# Mutating a helical minibinder against a fungal lipocalin-like protein

The target, a lipocalin-like domain-containing protein from Crepidotus variabilis, or possibly one domain of it: MPTSDGYIKTTSSGSKFMAVFTINDTNYTFSGPLGGSSQPWNCNNASVTYKSRQKDLTSSRTFEGHVGPRKVRFQLENDVTITGTLDMPIHPPNSVSGTGSWTSNFEIKNAYED

The starting design, a 69-residue minibinder: MVKLNKEFKAIFERRERELVEKALKLMEAIPDDAKVFEQILAIQTDFAKKLQEVYIELVERQEREERQQ

Co-folded model of the target and the binder:
């Protein structure tokens, strides 16, 4: 199961989120409203686990998750998982859910071709 | 070319963080999720276009420097 590193940030109200991962020099972003959340949080260190980048990290996906006390876990409907370490602990921990959307729109070109 | 990739990656990482902060502010300010998503896509598209321009300029700069050796 491939895993790639990134980070997760929430809006200042905590009602929406954006998770960003770099995979093969391409930026993949999963973002949307965050149901069940009432406070902001951030993970400077997060990971996404998937089977196929091109099949799994696409479209809108529902998720269920858990935030706190020290970690975050999102389980997407297509067996993709997003995990992270909270920058600051959250008490009490709580369940979250929603529908997020994937986007990807940049690739670093290899400049070594003759 | 290791220098060019390192320099570009530093620029990319800085601008990506700026893009994410801008997107979070838009997400906070606009309650309509469909409208927010469209604006985030526009910002990401513009970001990718501008980064491609930066990459091309770095390549052209390196080629000029190699011709002057």
């Amino acid at each position: 199961m491939p895993t790639s590193d990134g980070y997760i940030k929430t809006t200042s109200s905590g009602s929406k989120f954006m998770a960003v991962f770099t995979i093969n020099d391409t930026n993949y972003t999963f973002s949307g409203p965050l149901g069940g959340s009432s406070q902001p949080w951030n993970c400077n260190n997060a990971s996404v686990t998937y089977k196929s980048r091109q099949k799994d990290l696409t479209s809108s996906r529902t998720f269920e998750g858990h935030v706190g006390p020290r970690k975050v876990r999102f389980q997407l409907e297509n067996d993709v998982t997003i995990t992270g370490t909270l920058d600051m602990p959250i008490h009490p921990p709580n369940s979250v859910s929603g529908t997020g959307s994937w986007t990807s729109n940049f690739e670093i070109k290899n400049a070594y071709e003759d | 070319m290791v220098k060019l990739n390192k320099e570009f990656k530093a620029i990319f990482e800085r601008r990506e963080r700026e893009l994410v902060e801008k997107a979070l502010k838009l997400m906070e300010a606009i309650p309509d999720d469909a409208k927010v998503f469209e604006q985030i896509l526009a910002i990401q598209t513009d970001f990718a276009k501008k980064l491609q321009e930066v990459y091309i300029e770095l390549v052209e700069r390196q080629e000029r420097e190699e011709r002057q050796q």

The binder's two helices and their connecting loop lay across the target's strands. The first helix met target residues Tyr7, Lys9, Met18 and Asn27, the loop reached target Lys16, and the second helix ran from target Ser101 and Thr103 toward Lys109. All structures and binding outcomes here were computed, and none was measured.

## Met27→Phe and Gln44→Leu

With Met27→Phe and Gln44→Leu, the complex was predicted to form less readily. Binder Met27 had rested against target Lys16 and made a backbone hydrogen bond with it, while binder Gln44 had hydrogen-bonded to target Thr29 and Thr103. Leucine's side chain cannot make such bonds, which may have contributed. The variant could not be placed reliably, so its new contacts were unknown, and the starting design was kept.

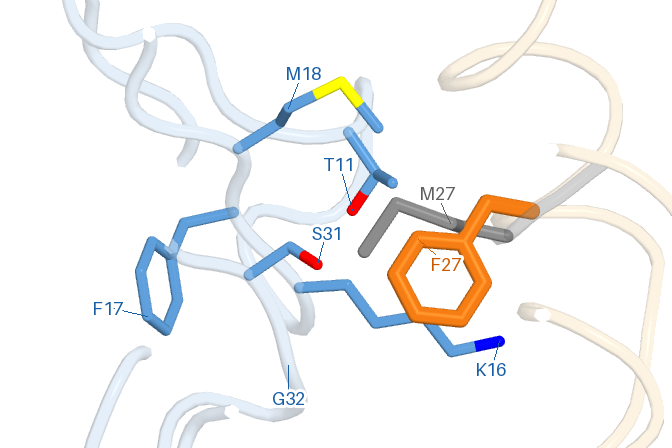
Met27→Phe near target Lys16 and Met18, with the old side chain in gray, the new one in orange and target residues in blue. Each close-up shows one of several predicted models, with close polar atoms joined by dashes; only those that persist from model to model count as bonds in the text.

## Met27→Gly and Gln44→Phe

Binding after Met27→Gly and Gln44→Phe was likely worse than that of the starting design. Glycine removed the side chain that had leaned on target Lys16, and it also tends to destabilize helices. Phenylalanine offered the target's threonines no hydrogen-bonding group. Either could have mattered, but the pose was uncertain, and neither mutation was retained.

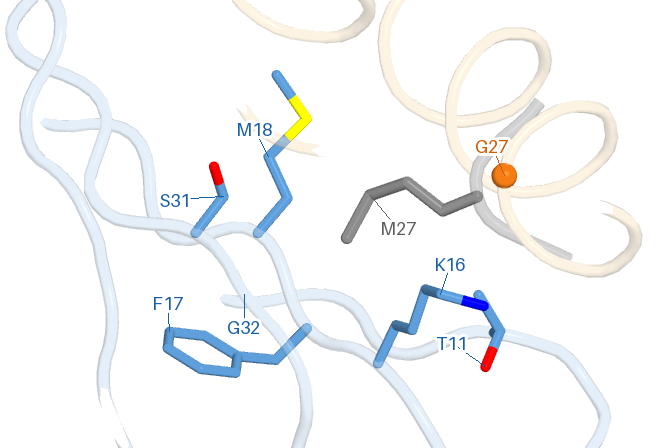
Met27→Gly near target Thr11, Lys16 and Met18.

## Glu21→Tyr and Met27→Arg

Glu21→Tyr and Met27→Arg sent predicted binding sharply down. Binder Glu21 had only grazed target Lys9. The pair removed a negative charge near that lysine and added a positive one near target Lys16, plausibly a poor match for a basic surface. No dependable pose emerged to support this reading, and the pair was discarded.

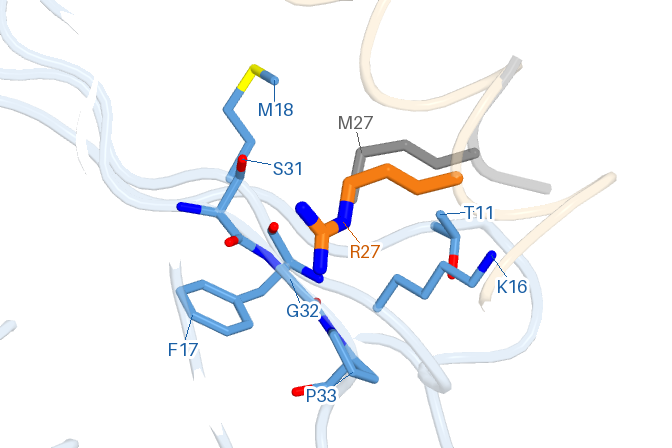
Met27→Arg, laid onto the earlier design's pose, near target Lys16, Met18 and Pro33.

## Leu24→Glu and Leu51→Asn

The binder was changed by Leu24→Glu and Leu51→Asn, and a severe impairment of predicted binding followed. Binder Leu24 had packed against target Lys9, whose long hydrocarbon stem can serve as a nonpolar surface. Binder Leu51 had no stable target contact, although it may have supported the fold. The variant's placement was unresolved, and both leucines stayed.

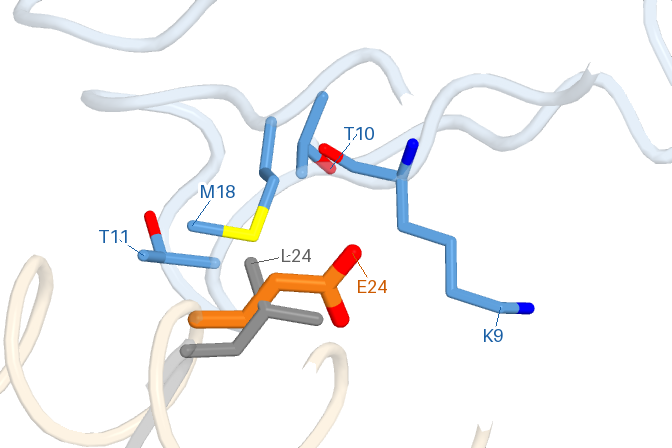
Leu24→Glu, laid onto the earlier design's pose, near target Lys9, Thr11 and Met18.

## Leu24→Phe and Gln44→Leu

Upon Leu24→Phe and Gln44→Leu, the modelled complex formed far less readily. Phenylalanine kept position 24 nonpolar but brought a larger, rigid ring to the spot beside target Lys9, while leucine again removed the amide that had bonded to the target's threonines. With no trustworthy pose, the two effects could not be separated. The variant was dropped.

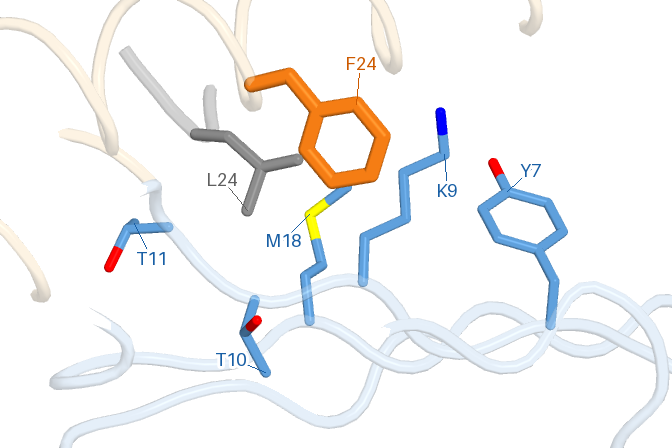
Leu24→Phe near target Tyr7, Lys9 and Met18.

## Glu21→Leu and Gln44→Ile

For Glu21→Leu and Gln44→Ile, computed binding was weaker than for the starting design. Both mutations exchanged polar groups for hydrocarbon, one near target Lys9 and the other at target Thr29 and Thr103. Covering hydroxyl groups without supplying a partner is generally costly, though the model was too uncertain to show this happening. Neither mutation was kept.

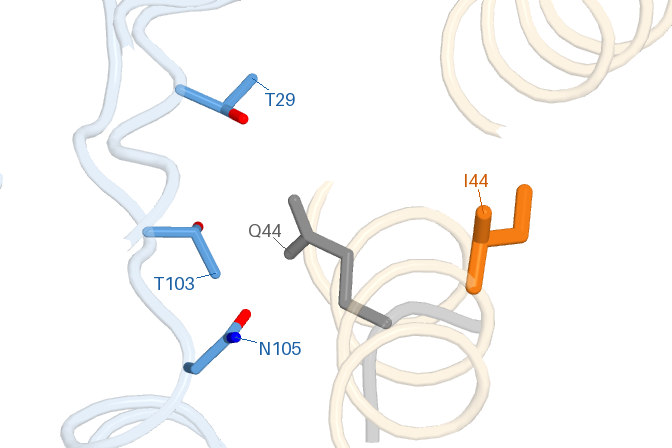
Gln44→Ile near target Thr29, Thr103 and Asn105.

## Ala23→Leu and Leu24→Met

Ala23→Leu and Leu24→Met lowered predicted binding. Binder Ala23 had sat against target Met18, next to the contact between binder Leu24 and target Lys9. Both replacements were hydrophobic, so the difficulty may have been one of size or shape. No reliable arrangement was found, and the starting design remained the best so far.

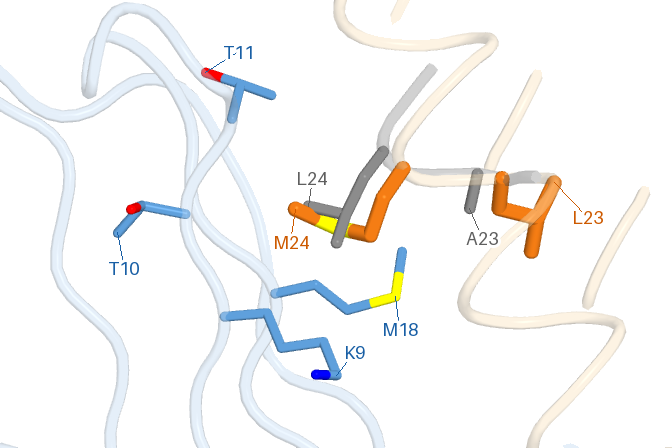
Leu24→Met and Ala23→Leu near target Lys9, Thr11 and Met18.

## Glu28→Gln and Asp33→Val

Glu28→Gln and Asp33→Val brought a large loss of predicted binding. Binder Glu28 had hydrogen-bonded to the target loop from Thr11 to Ser13, including its backbone, and binder Asp33 had formed a salt bridge with target Lys16. Removing both carboxylates may have loosened two neighboring anchors at once. The new contacts could not be established, and the pair was set aside.

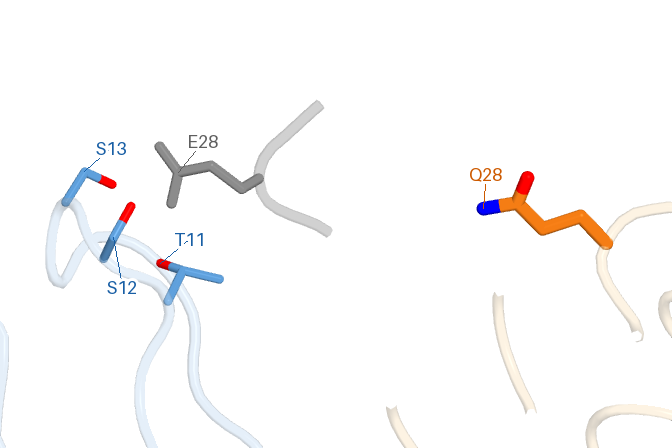
Glu28→Gln, laid onto the earlier design's pose, beside target Thr11, Ser12 and Ser13.

## Leu24→Asn and Gln44→Asn

With Leu24→Asn and Gln44→Asn, the complex was expected to form much less readily. Position 24 lost the nonpolar side chain that had met target Lys9. Position 44 kept an amide but became one carbon shorter, perhaps too short to reach the target's threonines. The pose was again indeterminate, and the starting design stood.

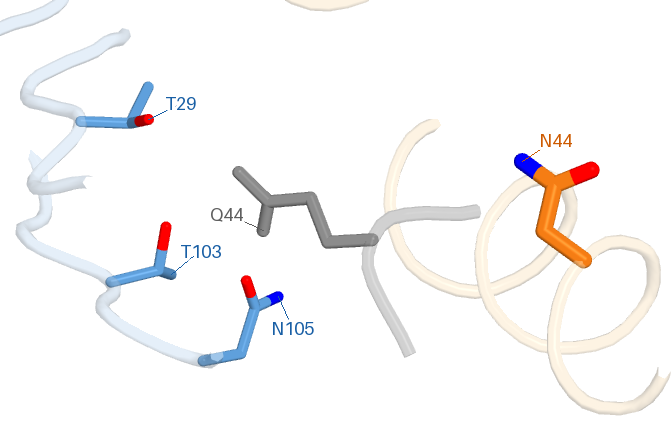
Gln44→Asn, laid onto the earlier design's pose, near target Thr29, Thr103 and Asn105.

## Gln52→Trp and Tyr55→His

Predicted binding with Gln52→Trp and Tyr55→His was about equal to that of the starting design. Tryptophan packed against target Phe106, which the glutamine had only brushed, and histidine touched target Ala111 where the tyrosine had touched Lys109. These contacts may have mattered little, or their effects may have cancelled. The mutations were not adopted.

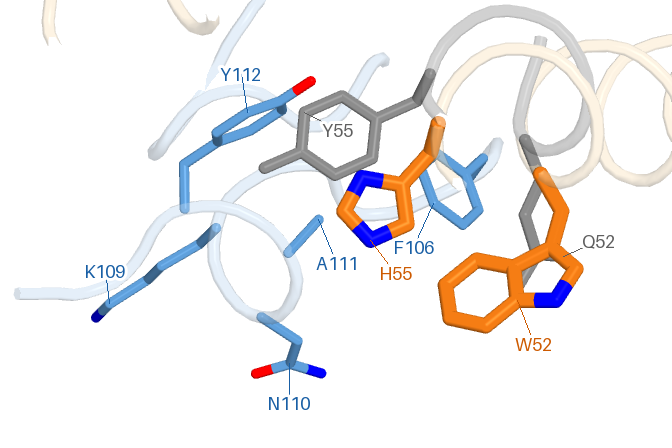
Tyr55→His and Gln52→Trp near target Phe106, Lys109 and Ala111.

## Met1→Arg and Ala48→Gln

Met1→Arg and Ala48→Gln raised predicted binding. Binder Ala48 had simply touched target Phe106. The longer glutamine packed against both Asn105 and Phe106 and hydrogen-bonded to the backbone of Phe106, although the salt bridge between binder Lys9 and target Asp25 was lost. Position 1 had no lasting target contact before or after, making the glutamine the likelier contributor, but it was not tested alone. Both mutations were carried forward in the new best design so far.

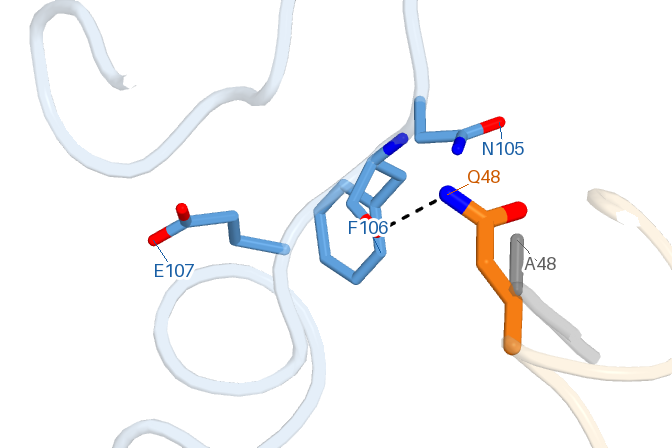
Ala48→Gln beside target Asn105, Phe106 and Glu107.

## Phe8→Tyr and Gln52→Val

Phe8→Tyr and Gln52→Val impaired predicted binding relative to the best design so far. The ring at binder position 8 moved from target Ile108 to Lys109, while position 52 touched Ile108 with either side chain. Giving up a nonpolar contact, or placing a β-branched valine in a helix, could have been responsible. Neither mutation was retained.

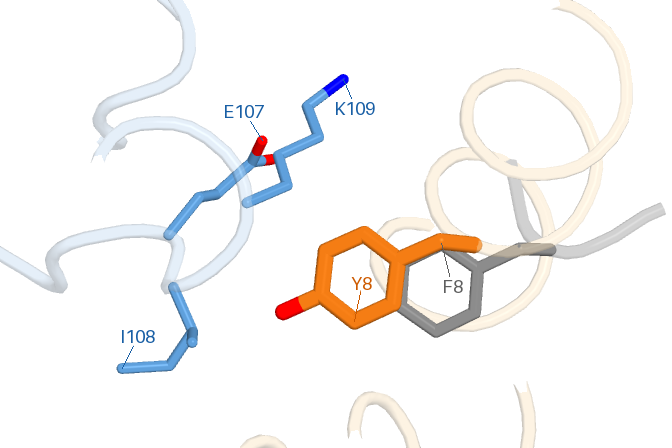
Phe8→Tyr near target Glu107, Ile108 and Lys109.

## Glu28→Asp and Leu51→Trp

Upon Glu28→Asp and Leu51→Trp, the computed complex formed less readily. The shorter aspartate kept its hydrogen bonds to target Ser12 but lost those to Ser13. Tryptophan packed against target Ile108, which the leucine had scarcely reached. The reduced hold on the loop or the added bulk may have been at fault, and the best design so far was unchanged.

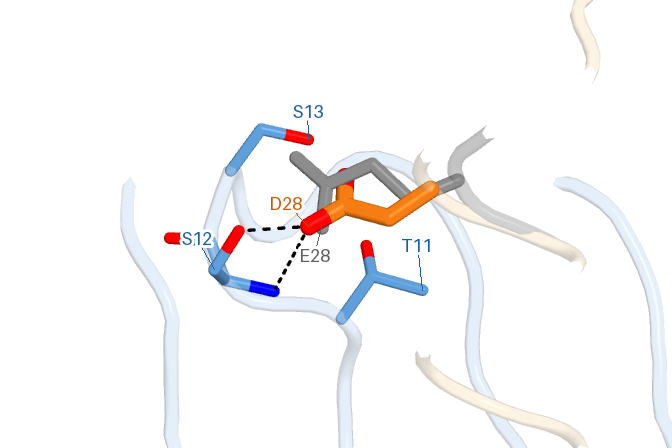
Glu28→Asp beside target Thr11, Ser12 and Ser13.

## Phe12→Tyr and Val36→Glu

Binding with Phe12→Tyr and Val36→Glu was predicted to be far better than that of the best design so far. Binder Val36 had hardly met target Lys16, whereas the glutamate formed a salt bridge with it and packed against both Lys16 and Pro33. Binder Phe12 had by this stage rested on target Glu107, but the tyrosine only skimmed Asn27 and Asn105.

The pose also shifted. Binder Leu24 and Met27 gained contact with target Met18, and binder Ile30 replaced Met27 in packing against target Lys16. Binder Asp33 lost its salt bridge to that lysine, and Glu28 lost a hydrogen bond to target Ser12. The new charge pair may have seated the binder more snugly, but the tyrosine could also have prompted the shift. Both mutations were carried forward.

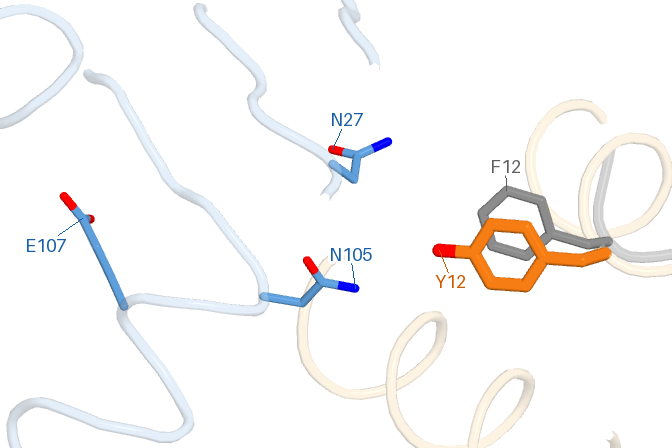
Phe12→Tyr near target Asn27, Asn105 and Glu107.

## Glu21→His and Ile30→Asp

Glu21→His and Ile30→Asp drove predicted binding far down. Binder Glu21 had now formed a salt bridge with target Lys9, while binder Ile30 had packed against target Lys16 and made a backbone hydrogen bond with it. The variant gave up an acid at one lysine and a nonpolar side chain at the other, and either loss may have mattered. It had no credible pose and was discarded.

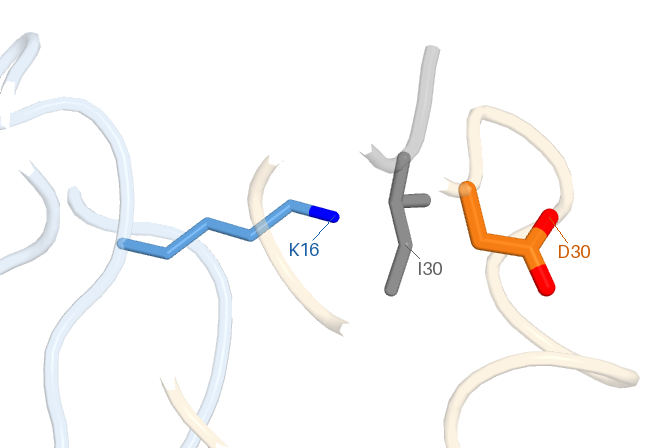
Ile30→Asp beside target Lys16.

## Glu21→Asp and Glu28→Asp

Glu21→Asp and Glu28→Asp had no net effect on predicted binding. Binder Asp21 preserved the salt bridge with target Lys9. Binder Asp28 lost the bond to the backbone of target Ser12 but, unlike in the earlier Glu28→Asp variant, still bonded to Ser13. Shorter acids therefore seemed adequate in this pose. With no gain, the glutamates were kept.

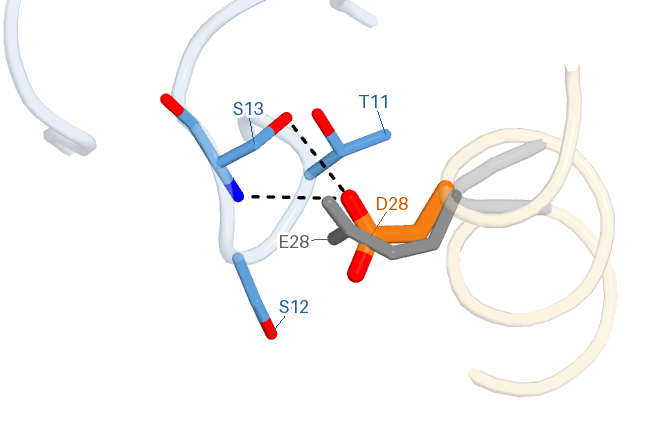
Glu28→Asp next to target Thr11, Ser12 and Ser13.

## The final design

The best design overall carried Met1→Arg, Phe12→Tyr, Val36→Glu and Ala48→Gln. It was predicted to bind far better than the starting design, and its interface was modelled with confidence.

Its sequence: RVKLNKEFKAIYERRERELVEKALKLMEAIPDDAKEFEQILAIQTDFQKKLQEVYIELVERQEREERQQ

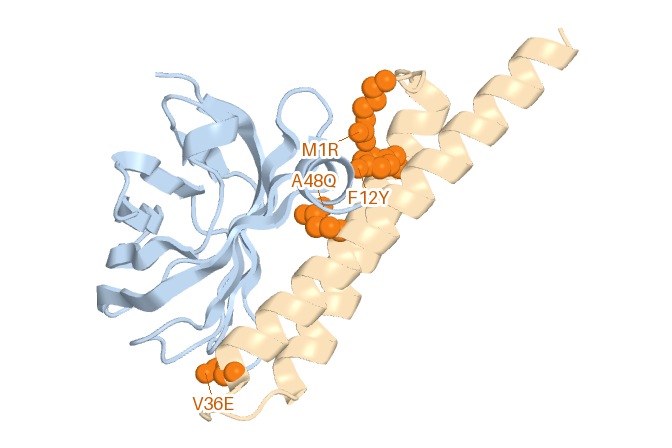
The whole final complex, with the target in pale blue, the binder in pale orange and the side chains that differ from the start as orange spheres.

## What the target wants from a binder

The predictions favored a nonpolar patch flanked by acids and amides. In the final model, binder Val20, Ala23, Leu24, Met27 and Phe47 gathered around target Met18, while binder Ile30 and Ile40 lay against target Lys16. Acids suited binder position 21, opposite target Lys9, position 36, opposite target Lys16, and position 28, at the target's Thr11 to Ser13 loop. Aspartate served about as well as glutamate at 21 and 28 in the final pose.

The target's polar strands appeared to favor long amide side chains. Binder Gln44 hydrogen-bonded to target Thr103 and the backbone of Thr29 and Ser101. Binder Gln48 ended up bonding to target Asn27, Thr29, Thr103 and the backbone of Asn105.

Because every variant carried two mutations, these preferences remained inferences. The predictions argued against hydrophobic or shorter replacements for binder Gln44, against changing Leu24, Met27 or Ile30, and against removing the acids at 21 and 28. Adding tryptophan at 51 or 52 produced new contacts, but neither variant was predicted to bind better.